# Reshaping an antibody Fv against tubulin-specific chaperone A

The target is tubulin-specific chaperone A from an arthropod.

Target sequence: MADPRVRQIFIKSGVVKRYAKEKISYEKEAEKEKQRLEKFRRENRDEHDIKKQEEVIQENLMMIPDCQRKLRAAYDELNDMLKNEKDLEEKDEYIKAKDVLKEAEPELA

Starting Fv, numbered sequentially along each chain: VH: EVKLEESGGGLVQPGGSMKLSCVASGFSFSLFVMNWVRQSPEKGLEWVAEILSTSDEDVTYYAESVKGRFTISSDKSKRSVYLQMNNLRAEDTGIYFCSLRRLSFLYWGQGTLVTVSS VL: QAVVTQESALTTSPGETVTLTCRSSTGAVTPGQGANWVQEKPDHLFTGLIGGTSKRAPGVPARFSGSLIGDKAALTITGAQTDDEAIYFCALEYPNGRVFGGGTKLTVL

Structure prediction before any mutation:
């Protein structure tokens, strides 16, 4: 079996990728729903339709802080591990993990 | 309040196929994370598949034991998530639950029994 | 290939504090693995209790708490009640999905 540290890097990388994808997805959906609300207002849609759309937006917005908390935790764990395990820097898993951190970093804000 | 109802289970022979359904209510069905989890006496709870359903495309994940045989999908117009199960084996026997992950919590349906036996 | 291990059975008494644990075969359980705790009562009634290691689901009594203790995830019931008698499963996130433990049967006498 491979070095346990290499296995841990692989696991932590996969978790970061999953949480980053979720966070991006929630943000894209929230933006689409905000655009739909603006369209409803321009069309003078019924008050019920406006209120329902506002509720959908709020529901999606609640998901984002939860995703960010999970992503931040996973990101920091991977980042710290790579700093502590530099002797593995030539391993494929280490190199891929650096890429994962780079791709996920914009999603931390 | 989240409600999930599974259906479609029953008796099927090895090598056969079956499609499970999960109808959902109580939350926005625009974007969600839904899982299929099965329970058997031999293996306890076993995660089977996950779908992150988005407006652009769905992202799916499968347990190694079901890859290539099972397909998770959704139909937002019907507020439904499906599990298409092909080439069924005796080891696939169990109670299948759909499970929603929302704000880090798991919500569960009541399950549908799948029996794979000759 | 990850295996998640829990005590098979524990016995406690009303009013006592009991702690259930959840161990990963791949190493220490980390915050990024987002430990979940689920209660099963008769006729396959599943209820989510804890998500994201320590976040209590709405409506779950305050006597249930989640944490990391050492290299394990833990569910602590402070002041156990007779209706807490159930099977408790933990689940941990991995790159390819999540893995459930074998469950702990808690008896309250």
């Amino acid at each position: 079996m491979a070095d346990p540290r290499v296995r841990q890097i692989f696991i932590k990388s996969g978790v970061v990728k999953r949480y980053a994808k979720e966070k991006i997805s929630y943000e894209k959906e929230a933006e689409k729903e905000k655009q739909r609300l603006e369209k409803f207002r321009r069309e003078n849609r019924d008050e019920h339709d406006i209120k329902k759309q506002e509720e959908v937006i709020q529901e999606n917005l609640m998901m984002i802080p939860d995703c960010q908390r999970k992503l931040r935790a996973a990101y920091d764990e991977l980042n710290d591990m790579l700093k502590n395990e530099k002797d593995l820097e030539e391993k494929d898993e280490y190199i891929k993990a650096k890429d994962v951190l780079k791709e996920a970093e914009p999603e931390l804000a | 309040e989240v409600k999930l109802e599974e259906s479609g289970g029953g008796l099927v022979q090895p090598g056969g196929s079956m499609k499970l359904s999960c109808v959902a209510s109580g939350f926005s069905f625009s974007l969600f994370v839904m899982n299929w989890v099965r329970q058997s006496p031999e293996k306890g709870l076993e995660w089977v598949a996950e779908i992150l359903s988005t407006s652009d495309e769905d992202v799916t994940y499968y347990a190694e034991s079901v890859k290539g045989r099972f397909t998770i999908s959704s139909d937002k117009s019907k507020r439904s998530v499906y599990l298409q199960m092909n080439n069924l084996r005796a080891e696939d026997t169990g109670i299948y639950f759909c499970s929603l992950r929302r704000l880090s919590f798991l919500y569960w349906g009541q399950g549908t029994l799948v029996t794979v036996s000759s | 290939q990850a295996v998640v291990t829990q005590e098979s059975a524990l016995t406690t008494s009303p009013g006592e504090t009991v702690t259930l644990t959840c161990r990963s075969s791949t190493g220490a359980v980390t915050p990024g693995q987002g430990a979940n705790w689920v209660q099963e009562k008769p006729d396959h009634l599943f209820t989510g209790l804890i998500g994201g290691t320590s976040k209590r689901a709405p409506g779950v009594p305050a006597r249930f708490s989640g944490s990391l203790i050492g290299d394990k995830a833990a569910l602590t019931i402070t002041g156990a009640q007779t209706d807490d008698e159930a099977i408790y499963f933990c689940a941990l996130e991995y790159p390819n999905g999540r893995v459930f433990g074998g469950g702990t049967k808690l008896t309250v006498l």

Every structure and binding outcome here comes from computational prediction, and none has been measured.

## Light CDR1 and heavy CDR3

Light Pro31 rests against the target's Glu77. Does light P31E undermine what the starting design already does well?

No, it is predicted to build on it. The new glutamate packs on the target's Ala73, and its backbone hydrogen-bonds to Glu77. Proline has no backbone NH to donate, so replacing it may free the loop to make this bond. This variant becomes the template, the best design so far, on which further changes are made.

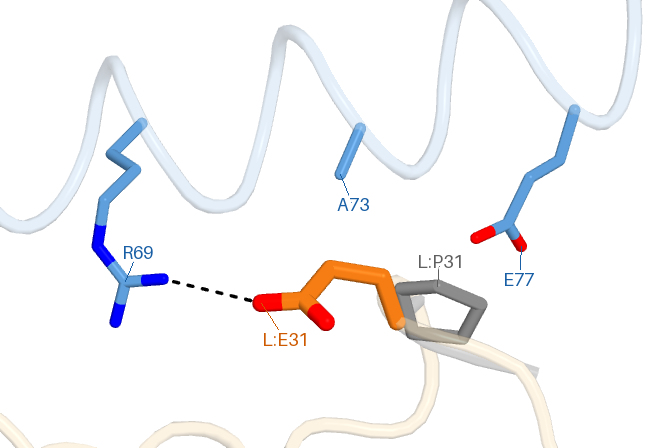
Light P31E near Arg69, Ala73 and Glu77, with the old side chain in gray, the new one in orange and target residues in blue. Dashes in these pictures mark polar contacts in a single prediction; a bond that most other predictions lack is treated as absent in the text.

Light Gly34 only grazes the target's Tyr19. Does light G34L weaken the interaction?

Yes, the prediction is much weaker, and the template stands. Leucine does reach the target's Tyr19 and Lys70, so added contact is evidently not enough. A branched, nonpolar side chain may sit poorly beside a phenol and a charged amine.

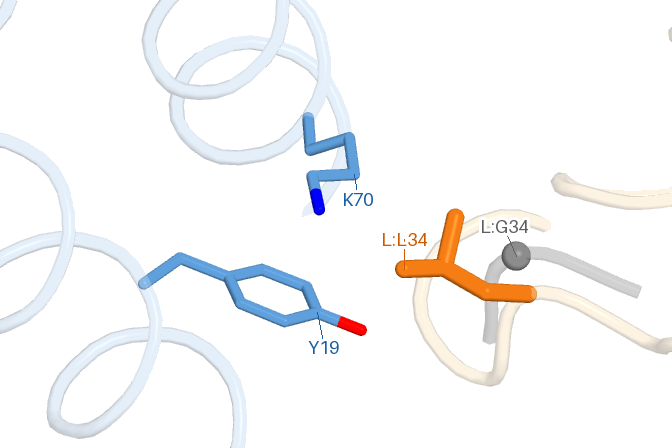
Light G34L with the target's Tyr19 and Lys70.

Heavy Ser104 hydrogen-bonds to the target's Asp66 through side chain and backbone, while light Thr30 hydrogen-bonds to and packs on Glu77. Is binding preserved in the heavy S104N/light T30I variant?

No, predicted binding falls sharply, so neither change is kept. Heavy Asn104 bonds to Asp66 and Lys70 but lacks the backbone bond. Light Ile30, with no hydroxyl, merely brushes the target's Lys12 and Glu77, and light Glu31 and Gly32 lose their backbone bonds to Glu77 too. The unravelling around Glu77 is a plausible cause, though the paired changes cannot be judged separately.

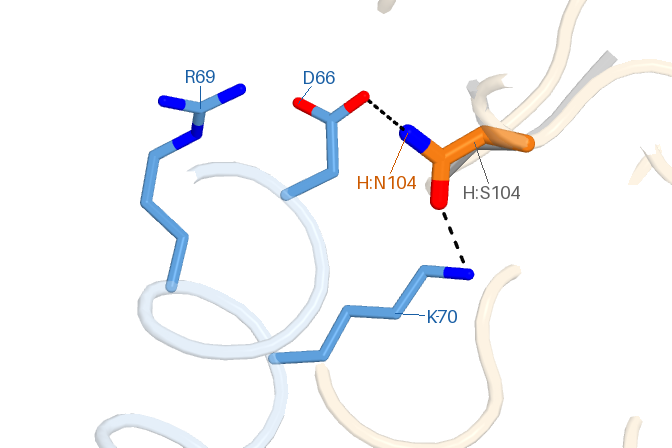
Heavy S104N with the target's Asp66, Arg69 and Lys70.

## The CDR1 and CDR3 loops of both chains

Heavy Ser30 lies in faint contact with the target's Glu29, Glu33, Val56 and Asn60, and heavy Leu31 packs on Ser25, Tyr26 and Glu29. Might heavy S30E/L31F be expected to bind more poorly?

Yes, poorer binding is expected, and the template is unchanged. Phenylalanine covers the same residues as leucine, while the new glutamate only skims the target's Glu29, Glu33 and Arg36. An acid among acids could be the problem, as could a bulky ring that finds no new partner.

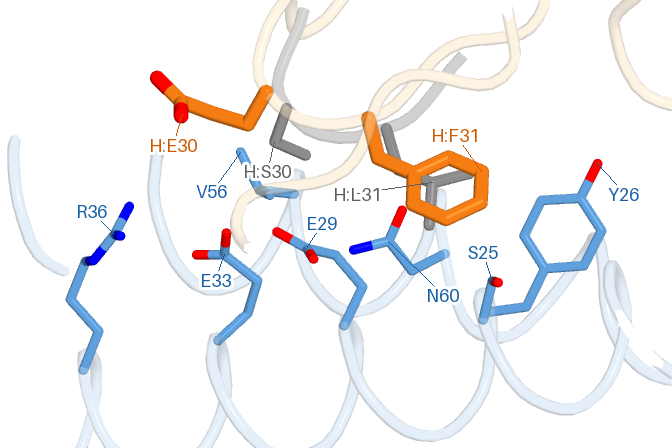
Heavy S30E/L31F with target residues including Ser25, Tyr26, Glu29, Glu33 and Arg36.

The backbone of light Gly32 hydrogen-bonds to the target's Tyr19 and Glu77. Is binding diminished in the light G32K variant?

Yes, greatly diminished in the prediction, so glycine stays. Lysine packs on the target's Ala73, forms no salt bridge with Glu77 and gives up the backbone bonds. Light Thr30 also lets go of Glu77, and light Thr26 of Gln8 and Ile11. The loop probably needs glycine's small size or flexibility to lie flat here.

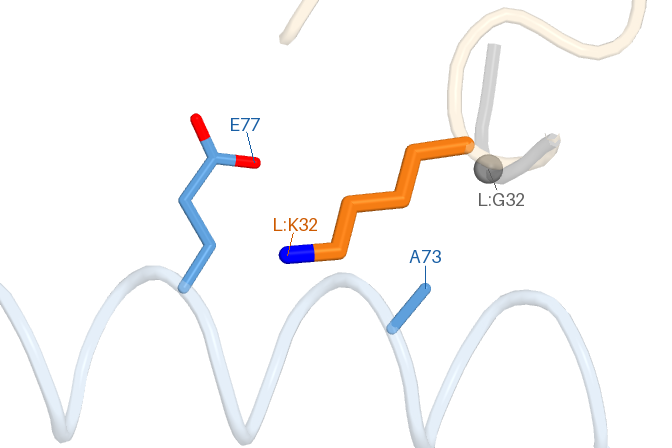
Light G32K with the target's Ala73 and Glu77, the old binder laid onto the new pose.

Heavy Ser104 holds the target's Asp66, and light Glu31 meets Ala73 and Glu77. Does heavy S104R/light E31I undermine what the template does well?

Yes, the predicted damage is large, and the pair is dropped. Heavy Arg104 trades serine's hydrogen bonds for a salt bridge to Asp66, but it comes close to the target's positive Arg69, and light Lys55 loses its own bridge to Asp66. Light Ile31 keeps the backbone bond to Glu77 without packing on Ala73. Crowded positive charge may contribute, though either change could be responsible.

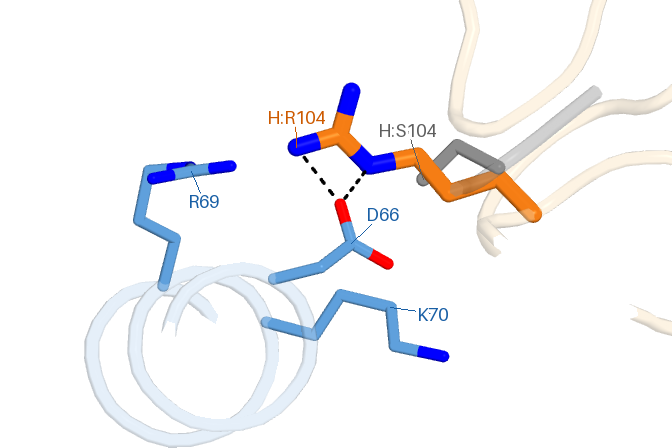
Heavy S104R with the target's Asp66, Arg69 and Lys70.

Light Pro95 sits on the target's Phe10, Ile11 and Gly14. Does light P95W weaken the interaction?

Yes, the modelled interaction weakens, and proline remains. Tryptophan packs on the very same residues, so the contacts do not explain the decline. Perhaps this patch is too shallow for so large a ring.

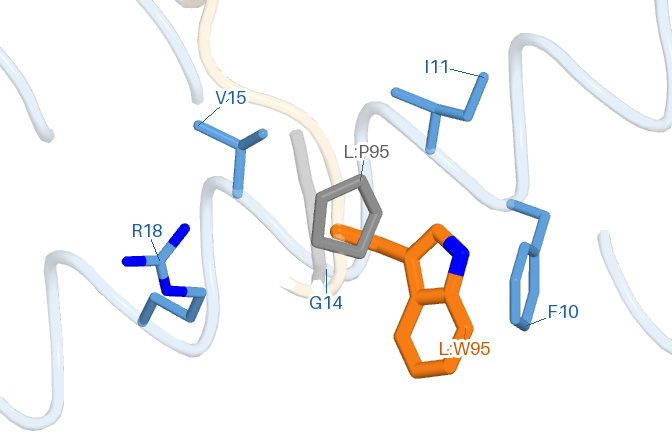
Light P95W with the target's Phe10, Ile11, Gly14, Val15 and Arg18.

## Heavy CDR2 and the CDR1 loops

Heavy Ser55 hydrogen-bonds to the target's Glu29 through backbone and side chain. Is binding preserved in the heavy S55R variant?

Preserved and improved, by prediction, making this the new template. Arginine keeps the backbone bond, lies along the target's Glu29 and Glu33 and forms salt bridges with them. Heavy Glu57 also pairs with the target's Lys21. A long, positive side chain seems to suit these acids, which sit one helical turn apart, well enough to offset the target's nearby Arg36.

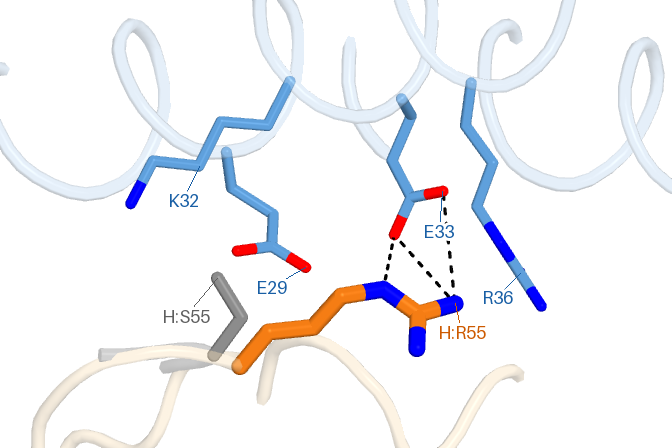
Heavy S55R with the target's Glu29, Lys32, Glu33 and Arg36.

Next door, heavy Thr54 makes only glancing contact with the target's Ser25 and Glu29. Might heavy T54D be expected to bind more poorly?

Yes, far poorer binding is expected, so threonine is retained. Aspartate gains a salt bridge to the target's Lys28, but heavy Arg55 loses its backbone bond to Glu29. A negative charge so near Glu29 may unsettle the loop, costing more than the bridge returns.

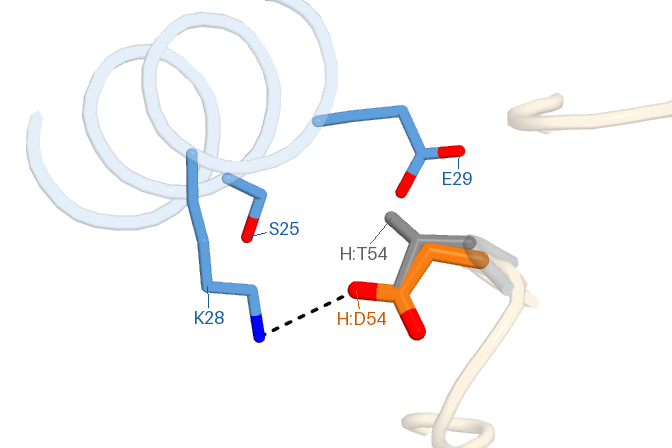
Heavy T54D with the target's Ser25, Lys28 and Glu29.

In this template, heavy Leu31 packs on the target's Tyr26, Glu29 and Asn60, and light Gly34 still scarcely reaches Tyr19. Is binding diminished in the heavy L31V/light G34Q variant?

No, predicted binding is enhanced, and both changes enter the template. Heavy Val31 stays on Tyr26 and Glu29, heavy Ser30 now hydrogen-bonds to the target's Glu33 and Asn60, and heavy Val33 meets Glu22. Light Gln34 packs on Tyr19 and Lys70, as leucine did. The smaller valine may let its loop settle closer, and a polar amide may suit Tyr19 and Lys70, but neither change is tested alone.

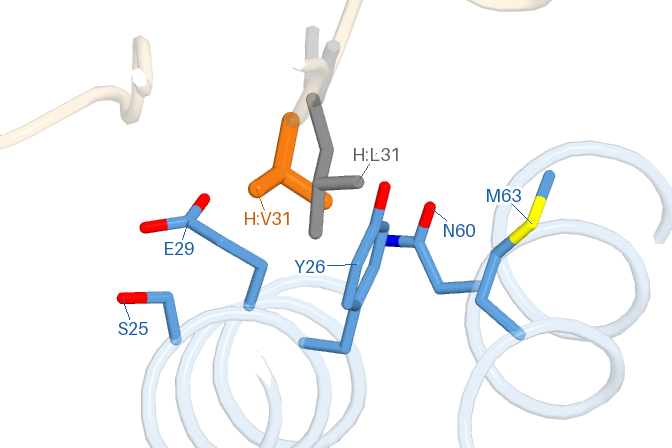
Heavy L31V with target residues including Ser25, Tyr26, Glu29 and Asn60.

Heavy Leu52 lies across the target's Lys21, Glu22 and Ser25. Does heavy L52P undermine what the template does well?

Yes, severely, according to the prediction, and leucine stays. Proline makes no lasting contact with the target, and the binder shifts position. Heavy Ser28, Ser30 and Val33 lose their holds on the target's Glu59, Asn60 and Glu22, respectively. Proline probably both removes a supporting side chain and distorts the loop.

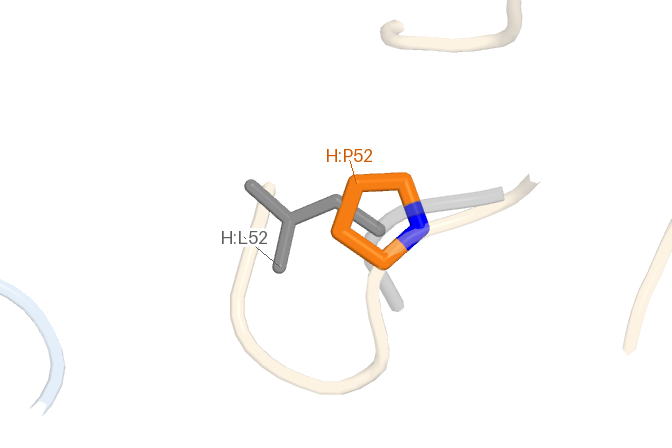
Heavy L52P, with the old binder laid onto the new pose and no target residue near enough to draw.

Heavy Ser30 now hydrogen-bonds to the target's Glu33 and Asn60. Does heavy S30R weaken the interaction?

No, the predicted interaction is essentially unaffected, and without a gain the template stands. Arginine forms salt bridges with the target's Glu29 and Glu33 and packs on Glu29 and Val56. However, it gives up serine's hydrogen bonds, approaches the target's Arg36, and leaves heavy Arg55 no longer packed on Glu29. With one arginine already serving these acids, a second may have little to add.

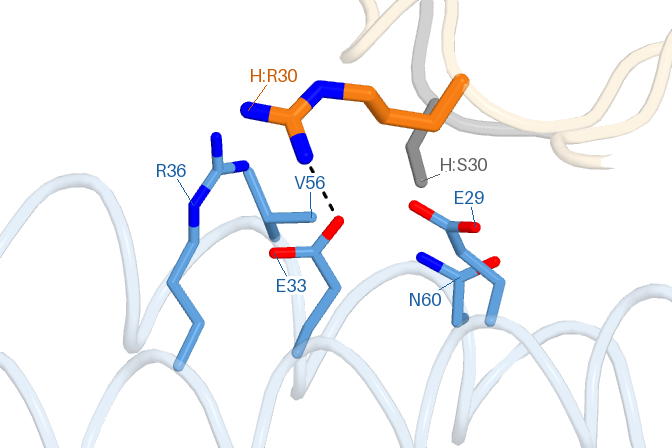
Heavy S30R with the target's Glu29, Glu33, Arg36, Val56 and Asn60.

Light Glu31 bonds through its backbone to the target's Glu77, and light Gln34 packs on Tyr19 and Lys70. Is binding preserved in the light E31D/Q34I variant?

No, predicted binding is greatly reduced, and the pair is discarded. The new residues keep those same contacts, so the local picture explains little, although heavy Ser30, Leu52 and Arg55 each lose some grip elsewhere. Isoleucine may share leucine's difficulty at light position 34, or the shorter aspartate may hold its charge too near Glu77.

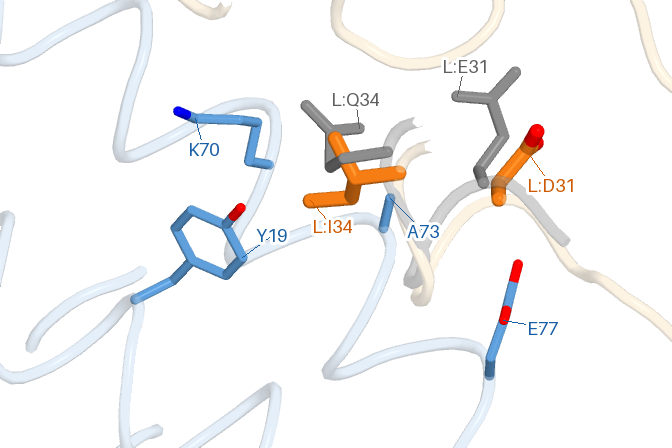
Light E31D/Q34I with the target's Tyr19, Lys70, Ala73 and Glu77.

## Light CDR3, light CDR2 and heavy CDR1

Light Pro95 still covers the target's Phe10, Ile11 and Gly14. Might light P95E be expected to bind more poorly?

No, binding should be similar, and the template keeps its proline. Glutamate leaves Gly14 but still packs on Phe10 and Ile11, presumably through its methylene groups. Taken with the tryptophan result, this suggests that the site accepts charge more readily than bulk.

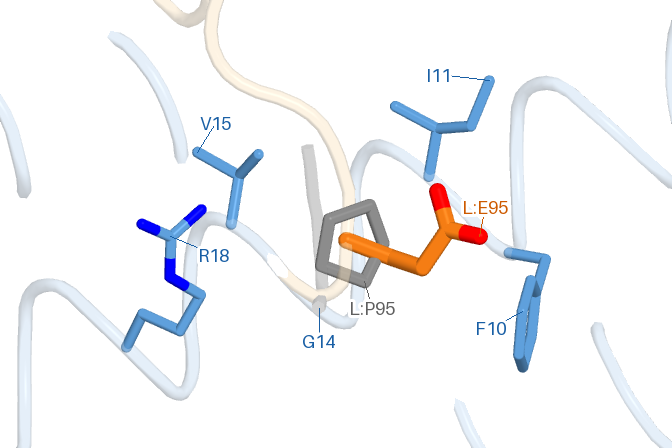
Light P95E with the target's Phe10, Ile11, Gly14, Val15 and Arg18.

Light Lys55 forms a salt bridge with the target's Asp66, close to Arg69. Is binding diminished in the light K55R variant?

No, it is predicted to be undiminished, though no better, so lysine stays. Arginine makes the same bridge and faces the same positive neighbour, while heavy Ser104 loses its backbone bond to Asp66. The charge seems to matter more than which side chain carries it.

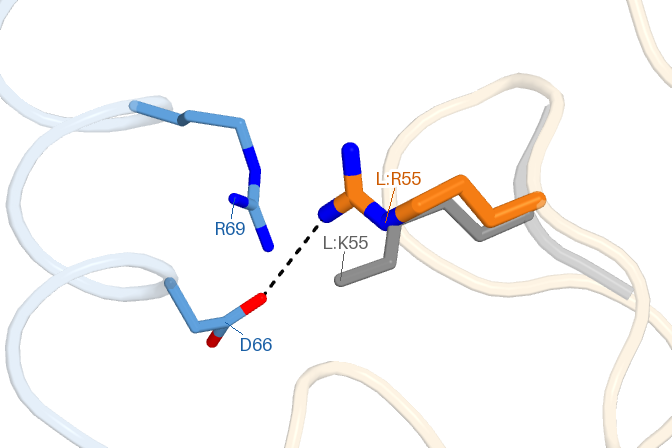
Light K55R with the target's Asp66 and Arg69.

Heavy Ser28 packs on the target's Val56 and bonds through its backbone to Glu59, while heavy Phe32 hardly meets Tyr26. Does heavy S28H/F32Y undermine what the template does well?

No, it keeps pace in the prediction, and the template is left as it is. Histidine retains serine's contacts and adds packing on Glu59, while tyrosine remains at the fringe of Tyr26. Small losses elsewhere, including heavy Ser30's bond to the target's Glu33, may cancel the extra packing.

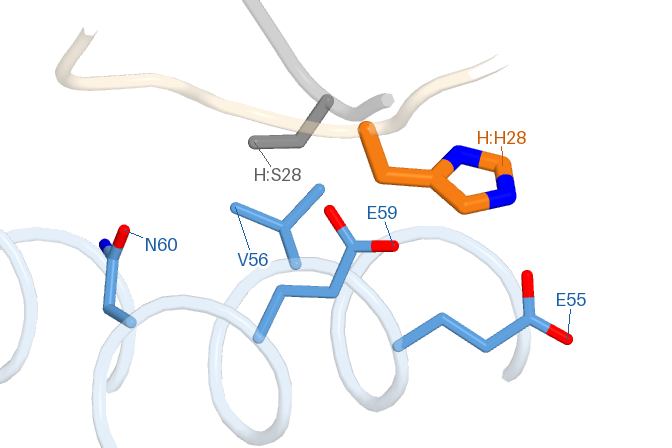
Heavy S28H with the target's Glu55, Val56, Glu59 and Asn60.

## The whole interface

The best design overall carries heavy L31V/S55R and light P31E/G34Q. It is predicted to bind far better than the starting Fv, and its interface is modelled with confidence.

Its sequence: VH: EVKLEESGGGLVQPGGSMKLSCVASGFSFSVFVMNWVRQSPEKGLEWVAEILSTRDEDVTYYAESVKGRFTISSDKSKRSVYLQMNNLRAEDTGIYFCSLRRLSFLYWGQGTLVTVSS VL: QAVVTQESALTTSPGETVTLTCRSSTGAVTEGQQANWVQEKPDHLFTGLIGGTSKRAPGVPARFSGSLIGDKAALTITGAQTDDEAIYFCALEYPNGRVFGGGTKLTVL

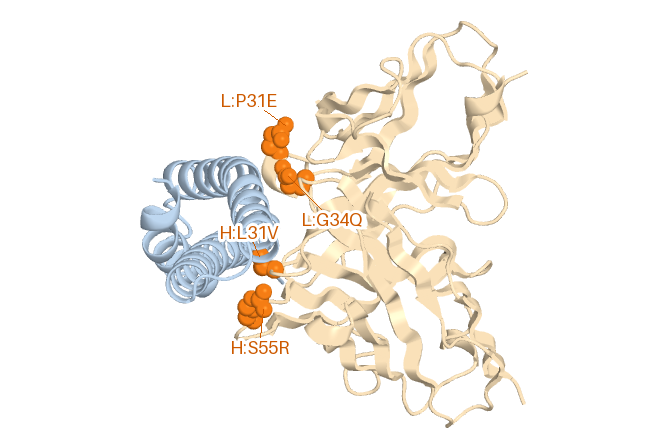
The whole final complex, with the target in pale blue, the binder in pale orange and side chains that differ from the start as orange spheres.

So what does this target want from a binder? On the heavy side, the predictions favor arginine at position 55 for the target's Glu29 and Glu33, threonine at 54, and leucine at 52 across Lys21, Glu22 and Ser25. They favor compact valine at heavy 31 on Tyr26 together with polar glutamine at light 34 on Tyr19 and Lys70, a benefit seen only as a pair.

Around the target's Glu77, the predictions favor light Thr30, Glu31 and Gly32, which supply a hydroxyl and backbone hydrogen bonds. At Asp66 they favor small heavy Ser104 and a positive residue at light 55, and on Phe10 and Ile11 a modest side chain at light 95. Further salt bridges, unchanged throughout, join heavy Glu50 and light Glu93 to the target's Arg18, heavy Arg101 to Glu22, and heavy Arg102 to Glu59.

The predictions disfavor proline at heavy 52, aspartate at heavy 54, lysine at light 32, branched nonpolar residues at light 34 and tryptophan at light 95. Above all, they discourage buying a new contact or salt bridge at the cost of the backbone hydrogen bonds that seat the loops against the target's helices.